Designing a nanobody against a Pedobacter response regulator receiver domain

The target is a response regulator receiver domain-containing protein from Pedobacter, and the sequence used here may be just one domain of it.

Target sequence: MKKILIVDDYEDIHDILTFVLQDEQIEVKCLTSAALLPAYLQEWQPDLLMLDVRLGDADGRHICNELKADPLYCHVKVVLMSAMADGWRDLACHADAKIDKPFEIDDVRAIILKLLNLKAELHPSEVKA

The binder is a nanobody (VHH) of 125 residues, whose three variable loops are called CDR1, CDR2 and CDR3.

Starting sequence: EVQLLESGGGLVQPGGSLRLSCAASGRTSSIYAMGWFRQAPGKGREFVATINWLIGKTYYGDSVKGRFTISRDNSKNTAYLQMNSLRAEDTAVYYCAATNLILIRPEDPEDYSYWGQGTQVTVSS

Residues are numbered sequentially along each chain, without an antibody numbering scheme. The site on the target joins a helical stretch, including Asp12, Ile13, Asp15, Ile16, Leu17 and Phe19, to the loop from Lys101 to Glu104 and the helical Ile105 just beyond it. Every structure and outcome below comes from computational prediction rather than measurement, and real binding may differ. Each step mutates the best design so far, called the incumbent, and is compared with it.

1. Q: What does threonine in place of Tyr32, in the binder's CDR1, do? A: It is predicted to improve binding, and the variant becomes the incumbent. Tyrosine rests against the target's Ile105, whereas the smaller threonine only grazes it. The ring seems dispensable, though the contacts do not explain why removing it helps.

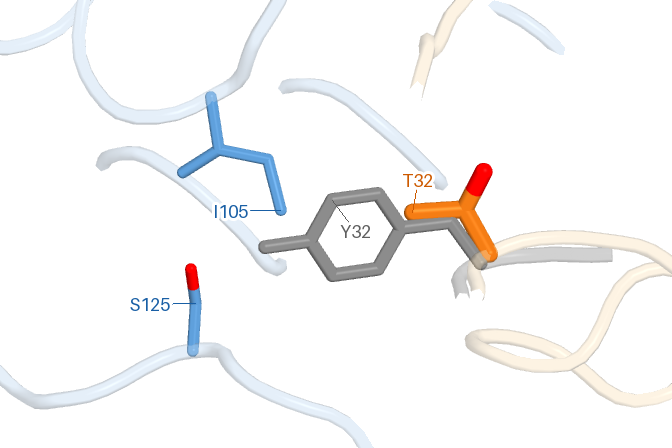
Threonine in place of Tyr32 near the target's Ile105 and Ser125, with the old side chain gray, the new one orange and target residues blue. Throughout, dashed lines are the polar contacts of just the one model drawn; the text follows the consensus of the predictions, so the two can differ.

2. Q: How about arginine in place of Ile104, in the binder's CDR3? A: This scores far below the incumbent and is dropped. Isoleucine lies against Pro102 in the target's loop, but with arginine the nanobody has no reliable placement. A proline ring offers a small nonpolar surface, which probably suits a branched hydrocarbon better than a long, charged chain.

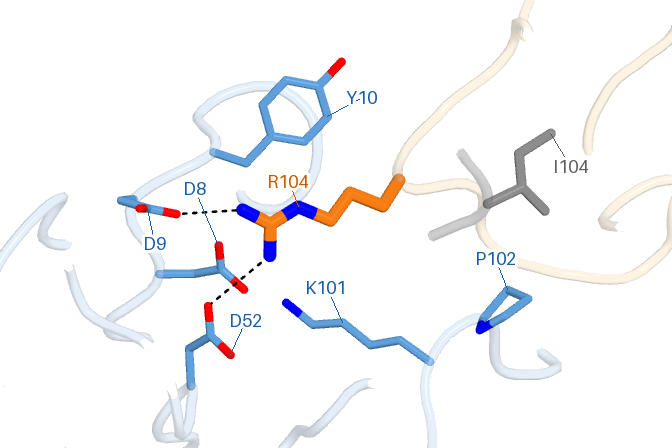
Arginine in place of Ile104, with target residues including Asp8, Asp9, Asp52 and Pro102.

3. Q: What happens with glutamate in place of Leu54, in CDR2? A: The variant is predicted to bind much worse, so leucine stays. Leucine touches the target's Phe19 and Val127, and with glutamate the binding arrangement becomes uncertain. The likely cost is drawing a carboxylate out of water to face side chains that cannot compensate for its charge.

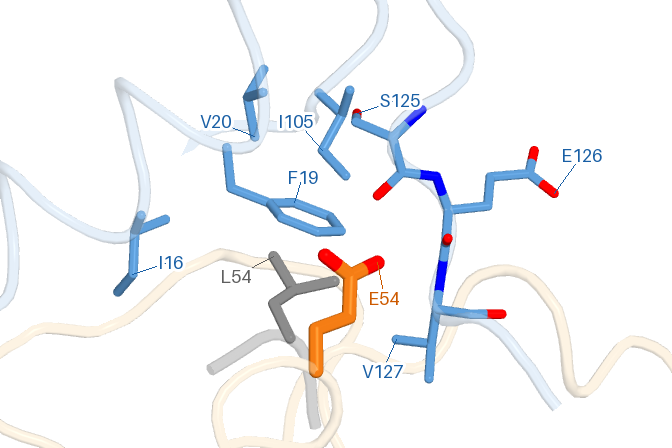
Glutamate in place of Leu54, overlaid on the incumbent's pose, with target residues including Phe19, Ile105 and Val127.

4. Q: What comes of valine in place of Ile55 in CDR2, together with phenylalanine in place of Leu103 in CDR3? A: The pair is predicted to destabilize the complex greatly, and neither mutation is kept. Valine retains isoleucine's contacts with the target's Asp15 and Ile16 and adds Phe19. The binder's Leu103 sits among the target's Ile13, Ile16, Leu17, Lys101 and Phe103; the new ring gives up Ile16 and reaches Asp8 and Met81. Elsewhere the binder's Asn52 gains contact with the target's Ile16, while the binder's Tyr59, Ile104 and Asp111 lose their packing. The bulkier ring may shift the nanobody, but the two mutations cannot be judged separately.

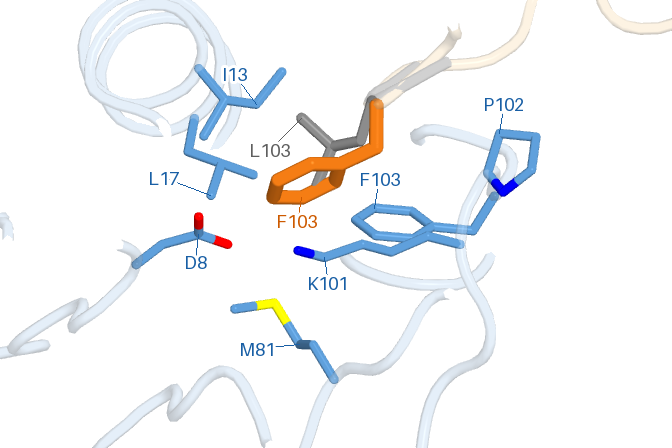
Phenylalanine in place of the binder's Leu103, with target residues including Asp8, Ile13, Leu17 and Met81.

5. Q: And glycine in place of Ser29 in CDR1, with methionine in place of Leu101 in CDR3? A: Together they are expected to reduce affinity sharply, and the incumbent stands. Ser29 only brushes the target's Glu126, while Leu101 lies along its Pro102, Phe103 and Glu104. The variant cannot be positioned with confidence. Both mutations add flexibility, one to the backbone and one to a side chain, and either could be responsible.

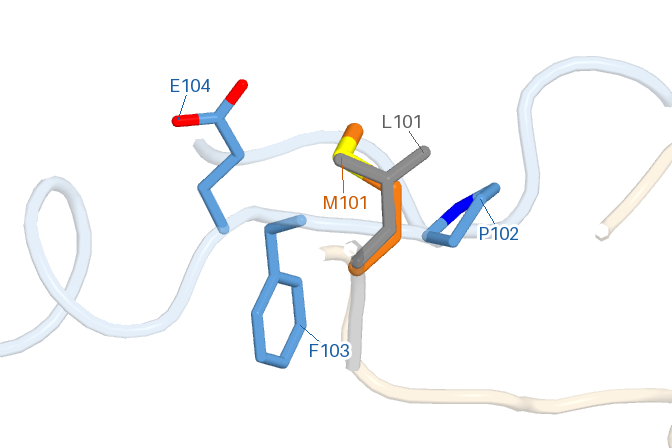
Methionine in place of the binder's Leu101, beside the target's Pro102, Phe103 and Glu104.

6. Q: What is the effect of histidine in place of Arg105, in CDR3? A: It is predicted to impair binding severely, so arginine remains. Arg105 has no consistent contact with the target, yet the modelled complex becomes unreliable without it. The contacts offer no explanation, although the arginine might support the shape of CDR3.

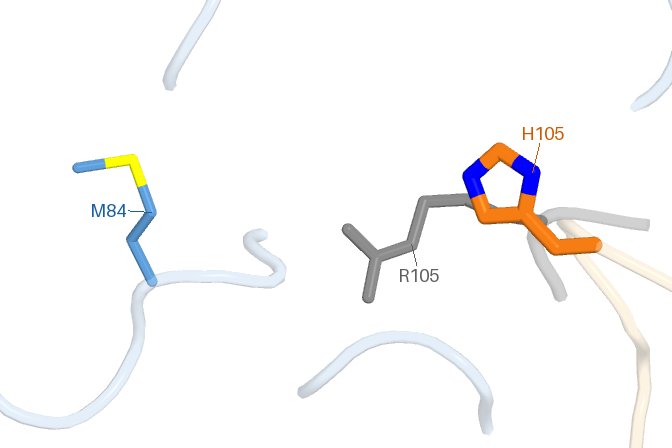
Histidine in place of the binder's Arg105, shown with the target's Met84.

7. Q: How does arginine in place of Ile102, in CDR3, fare? A: It scores far below the incumbent and is set aside. Isoleucine nestles against the target's Ile16, Phe103 and Ile105, and its backbone forms a hydrogen bond with that of Phe103. With arginine, no dependable arrangement emerges. A charge is probably hard to accommodate among these nonpolar groups.

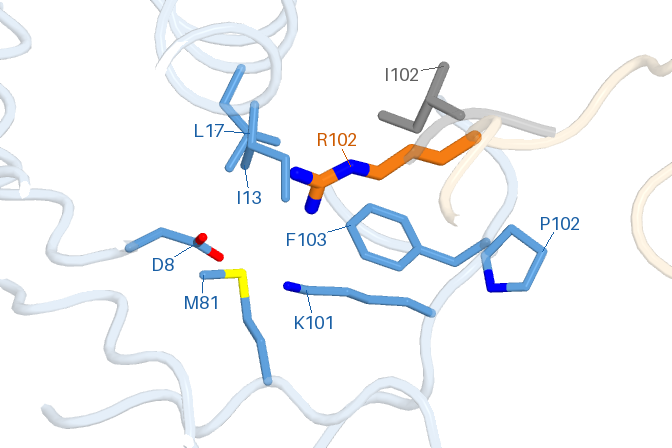
Arginine in place of Ile102, overlaid on the incumbent's pose, with target residues including Ile13, Leu17 and Phe103.

8. Q: What if CDR3 carries both phenylalanine in place of Leu103 and alanine in place of Arg105? A: This variant is predicted to bind far worse and is discarded. Leu103 bridges the target's helix and loop, Arg105 has no lasting partner on the target, and the double mutant's position is unresolved. Both positions have been changed in earlier losing steps, so either mutation could contribute.

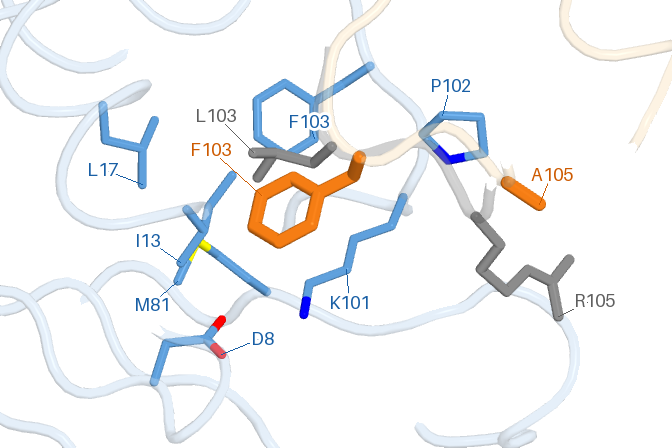
Phenylalanine in place of Leu103 and alanine in place of Arg105, with target residues including Ile13, Leu17, Met81 and Phe103.

9. Q: What about tryptophan in place of Ile102, in CDR3? A: It is expected to reduce affinity greatly, and isoleucine is retained. The fit against the target's Ile16, Phe103 and Ile105 gives way to an uncertain placement. Tryptophan is largely nonpolar, so hydrophobicity alone seems insufficient. Taken with the arginine result, this suggests a space suited to a compact side chain.

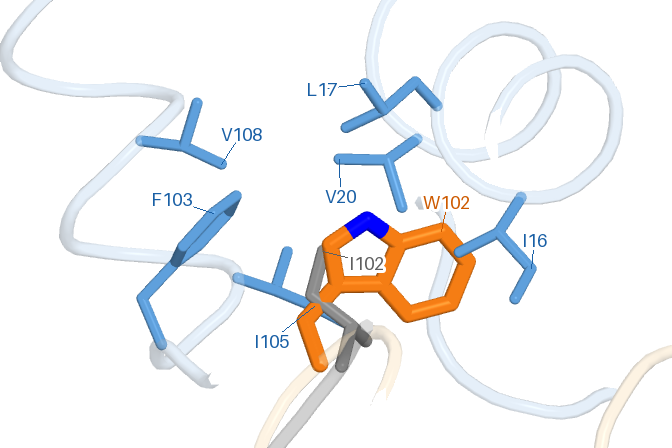
Tryptophan in place of Ile102, overlaid on the incumbent's pose, with target residues including Ile16, Val20, Phe103 and Ile105.

10. Q: What follows from asparagine in place of Asp111, in CDR3? A: The mutation is predicted to destabilize the complex markedly and is not kept. Aspartate touches the target's Pro102, while the asparagine variant yields no trustworthy binding geometry. The two side chains are nearly the same size, which points to a role for the carboxylate, perhaps in organizing CDR3. The proline contact alone does not explain it.

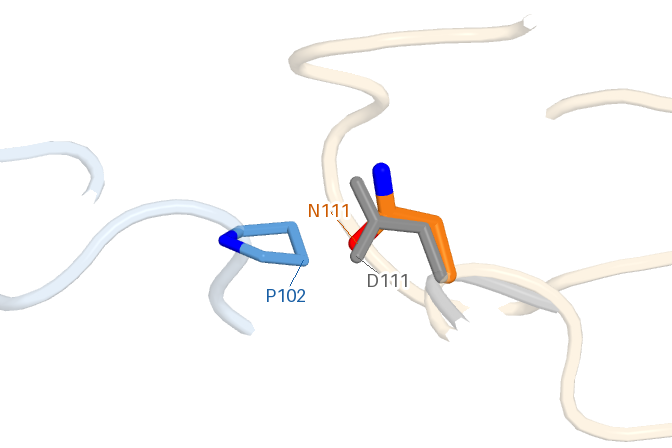
Asparagine in place of Asp111, overlaid on the incumbent's pose, with the target's Pro102.

11. Q: What do phenylalanine in place of Trp53 and tyrosine in place of Lys57, both in CDR2, do together? A: They are predicted to improve binding greatly, and both join Thr32 in the new incumbent. Neither residue at position 53 holds a steady contact with the target. Lys57 forms a salt bridge with the target's Asp12; tyrosine gives that up, lies across Asp12 and Asp15, and hydrogen-bonds to Asp15. The binder's Leu54 also reaches the target's Ile105, while its Tyr59 stops packing against Asp12. An exposed salt bridge is often worth little in water, so the trade is plausibly favorable, but the gain belongs to the pair.

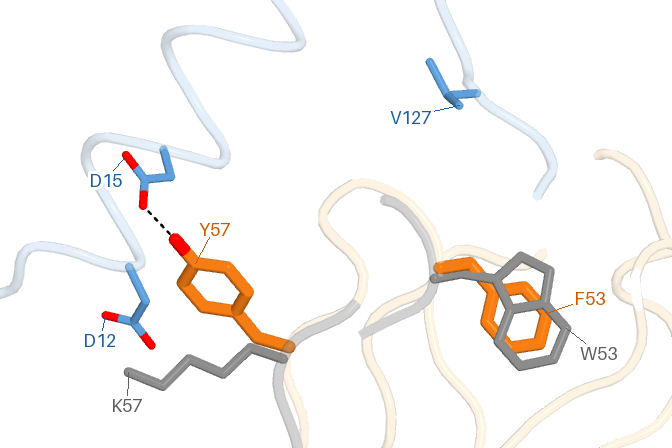
Tyrosine in place of Lys57 and phenylalanine in place of Trp53, with the target's Asp12, Asp15 and Val127.

12. Q: How does asparagine in place of Tyr57, in CDR2, compare? A: It scores far below the new incumbent, which keeps its tyrosine. Asparagine hydrogen-bonds to the target's Asp12 but loses the ring's packing and the bond to Asp15. The binder's Tyr59 settles back against Asp12, and its Leu54 parts from the target's Ile105. A short polar group apparently cannot replace tyrosine's reach along the helix.

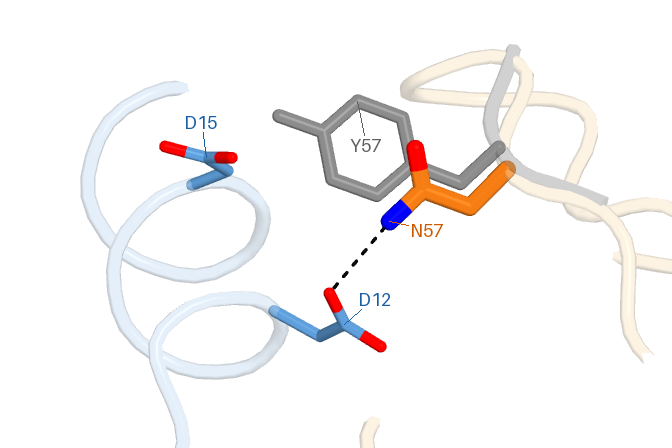
Asparagine in place of Tyr57, beside the target's Asp12 and Asp15.

13. Q: What happens with arginine in place of Leu54, in CDR2? A: Much worse binding is predicted, and the mutation is rejected. Leucine now contacts the target's Phe19 and Ile105, whereas arginine leaves the nanobody's placement in doubt. Since charges of both signs fare badly here, this patch probably calls for a nonpolar partner.

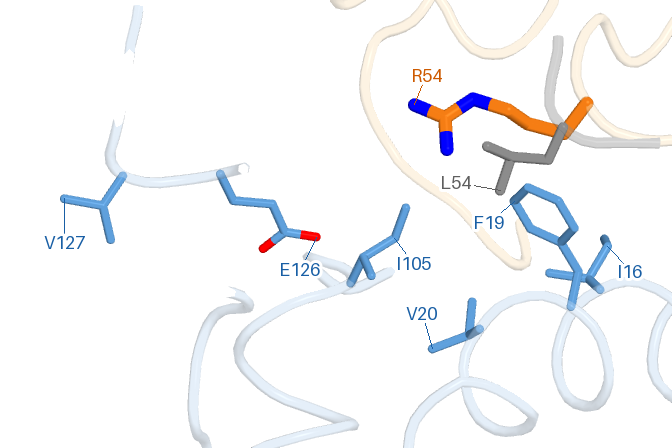
Arginine in place of Leu54, with target residues including Phe19, Ile105 and Glu126.

14. Q: And aspartate in place of Asn100 with methionine in place of Leu103, both in CDR3? A: The combination is expected to reduce affinity substantially, so the incumbent is unchanged. Asn100 just skims the target's Glu104, and aspartate has no stable contact. Methionine keeps leucine's neighbors except the target's Ile16, and the binder's Leu54 loses the target's Ile105. Repulsion between the new aspartate and Glu104, a poorer fit of methionine, or both could account for the result.

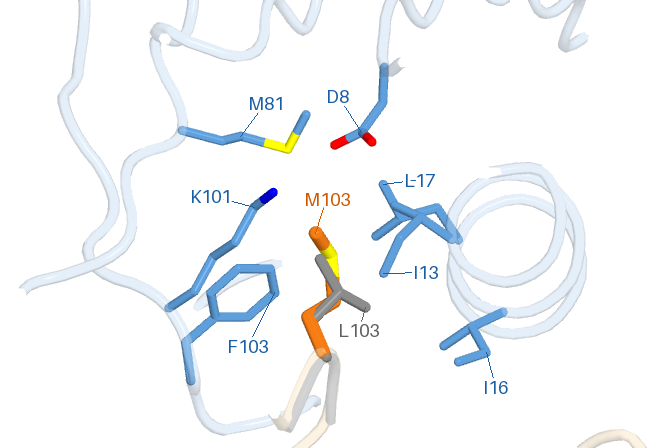
Methionine in place of the binder's Leu103, with target residues including Ile13, Ile16, Leu17 and Phe103.

15. Q: What does phenylalanine in place of Tyr59, in CDR2, do? A: It is predicted to impair binding, and tyrosine stays. Removing the hydroxyl removes a hydrogen bond to the target's Asp12, leaving the ring in only glancing contact. The binder's Leu54 picks up the target's Val127, which seemingly does not repay the loss.

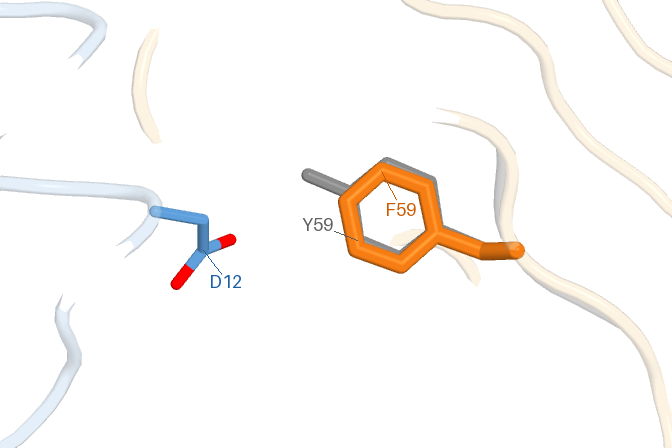
Phenylalanine in place of Tyr59, beside the target's Asp12.

16. Q: How about valine in place of Ile104, in CDR3? A: The variant scores below the incumbent and is not carried forward. Both side chains rest on the target's Pro102, so the contacts do not distinguish them. Valine has one carbon fewer and may cover the proline less fully, a milder change than the arginine of step 2.

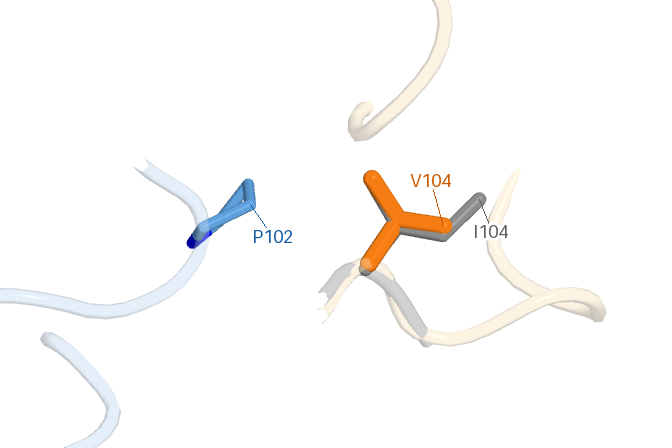
Valine in place of Ile104, beside the target's Pro102.

17. Q: What is the effect of phenylalanine in place of Tyr57, in CDR2? A: It is predicted to bind far worse, so tyrosine is kept. The ring still lies over the target's Asp12 and Asp15, but the hydrogen bond to Asp15 is gone. This mutation isolates the hydroxyl and suggests that the bond matters greatly. Lysine and asparagine at this position also lack it.

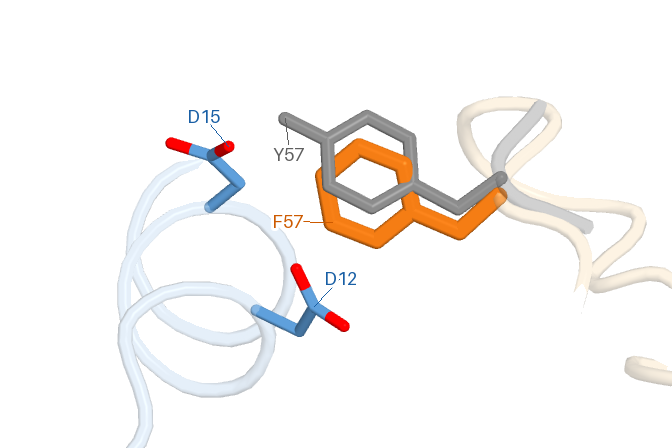
Phenylalanine in place of Tyr57, beside the target's Asp12 and Asp15.

18. Q: What comes of isoleucine in place of Ser30 in CDR1, with histidine in place of Tyr59 in CDR2? A: The pair is predicted to destabilize the complex, and neither is adopted. Position 30 has no persistent target contact before or after. The shorter histidine loses tyrosine's hydrogen bond to the target's Asp12. That loss is a plausible cause, in line with step 15, though the CDR1 mutation may contribute.

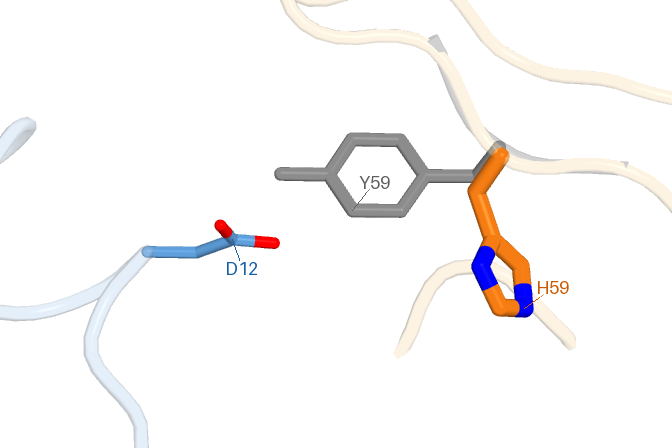
Histidine in place of Tyr59, shown with the target's Asp12.

The best design overall is the one from step 11, which is predicted to bind far better than the start and has a confidently modelled interface. It carries threonine in place of Tyr32, phenylalanine in place of Trp53 and tyrosine in place of Lys57.

Final sequence: EVQLLESGGGLVQPGGSLRLSCAASGRTSSITAMGWFRQAPGKGREFVATINFLIGYTYYGDSVKGRFTISRDNSKNTAYLQMNSLRAEDTAVYYCAATNLILIRPEDPEDYSYWGQGTQVTVSS

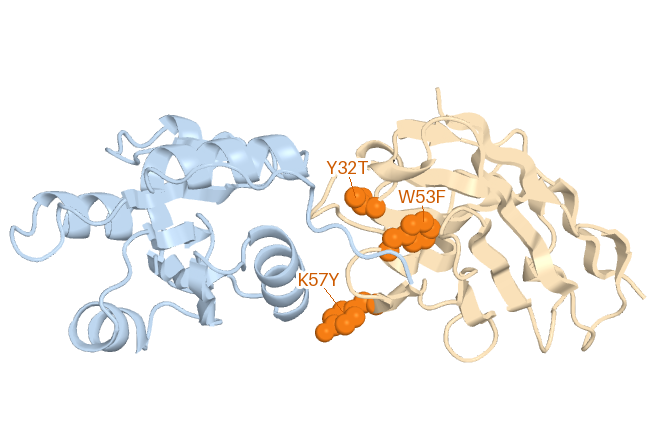
The whole final complex, with the target pale blue, the binder pale orange and the side chains that differ from the start as orange spheres.

What, then, does this target want from a binder? In CDR3, the predictions favor medium-sized aliphatic side chains at positions 101 to 104. The binder's Leu101 and Ile104 cover the target's loop, while its Ile102 and Leu103 span helix and loop, with Ile102 adding a backbone hydrogen bond. The case for the two leucines is less direct, since they are changed only alongside other mutations.

In CDR2, the predictions favor nonpolar Leu54 against the target's Phe19 and Ile105, with the binder's Ile55 packed against the helix beside it. They also favor tyrosines whose hydroxyls reach the target's acidic residues, Tyr57 to Asp15 above all and Tyr59 to Asp12. In CDR1, threonine is preferred to tyrosine at position 32.

The predictions argue against charge at binder positions 54, 102 and 104, extra bulk at 102, a shorter side chain at 104, and the loss of either tyrosine hydroxyl. They also favor leaving the binder's Arg105 and Asp111 alone, even though these touch the target little or not at all.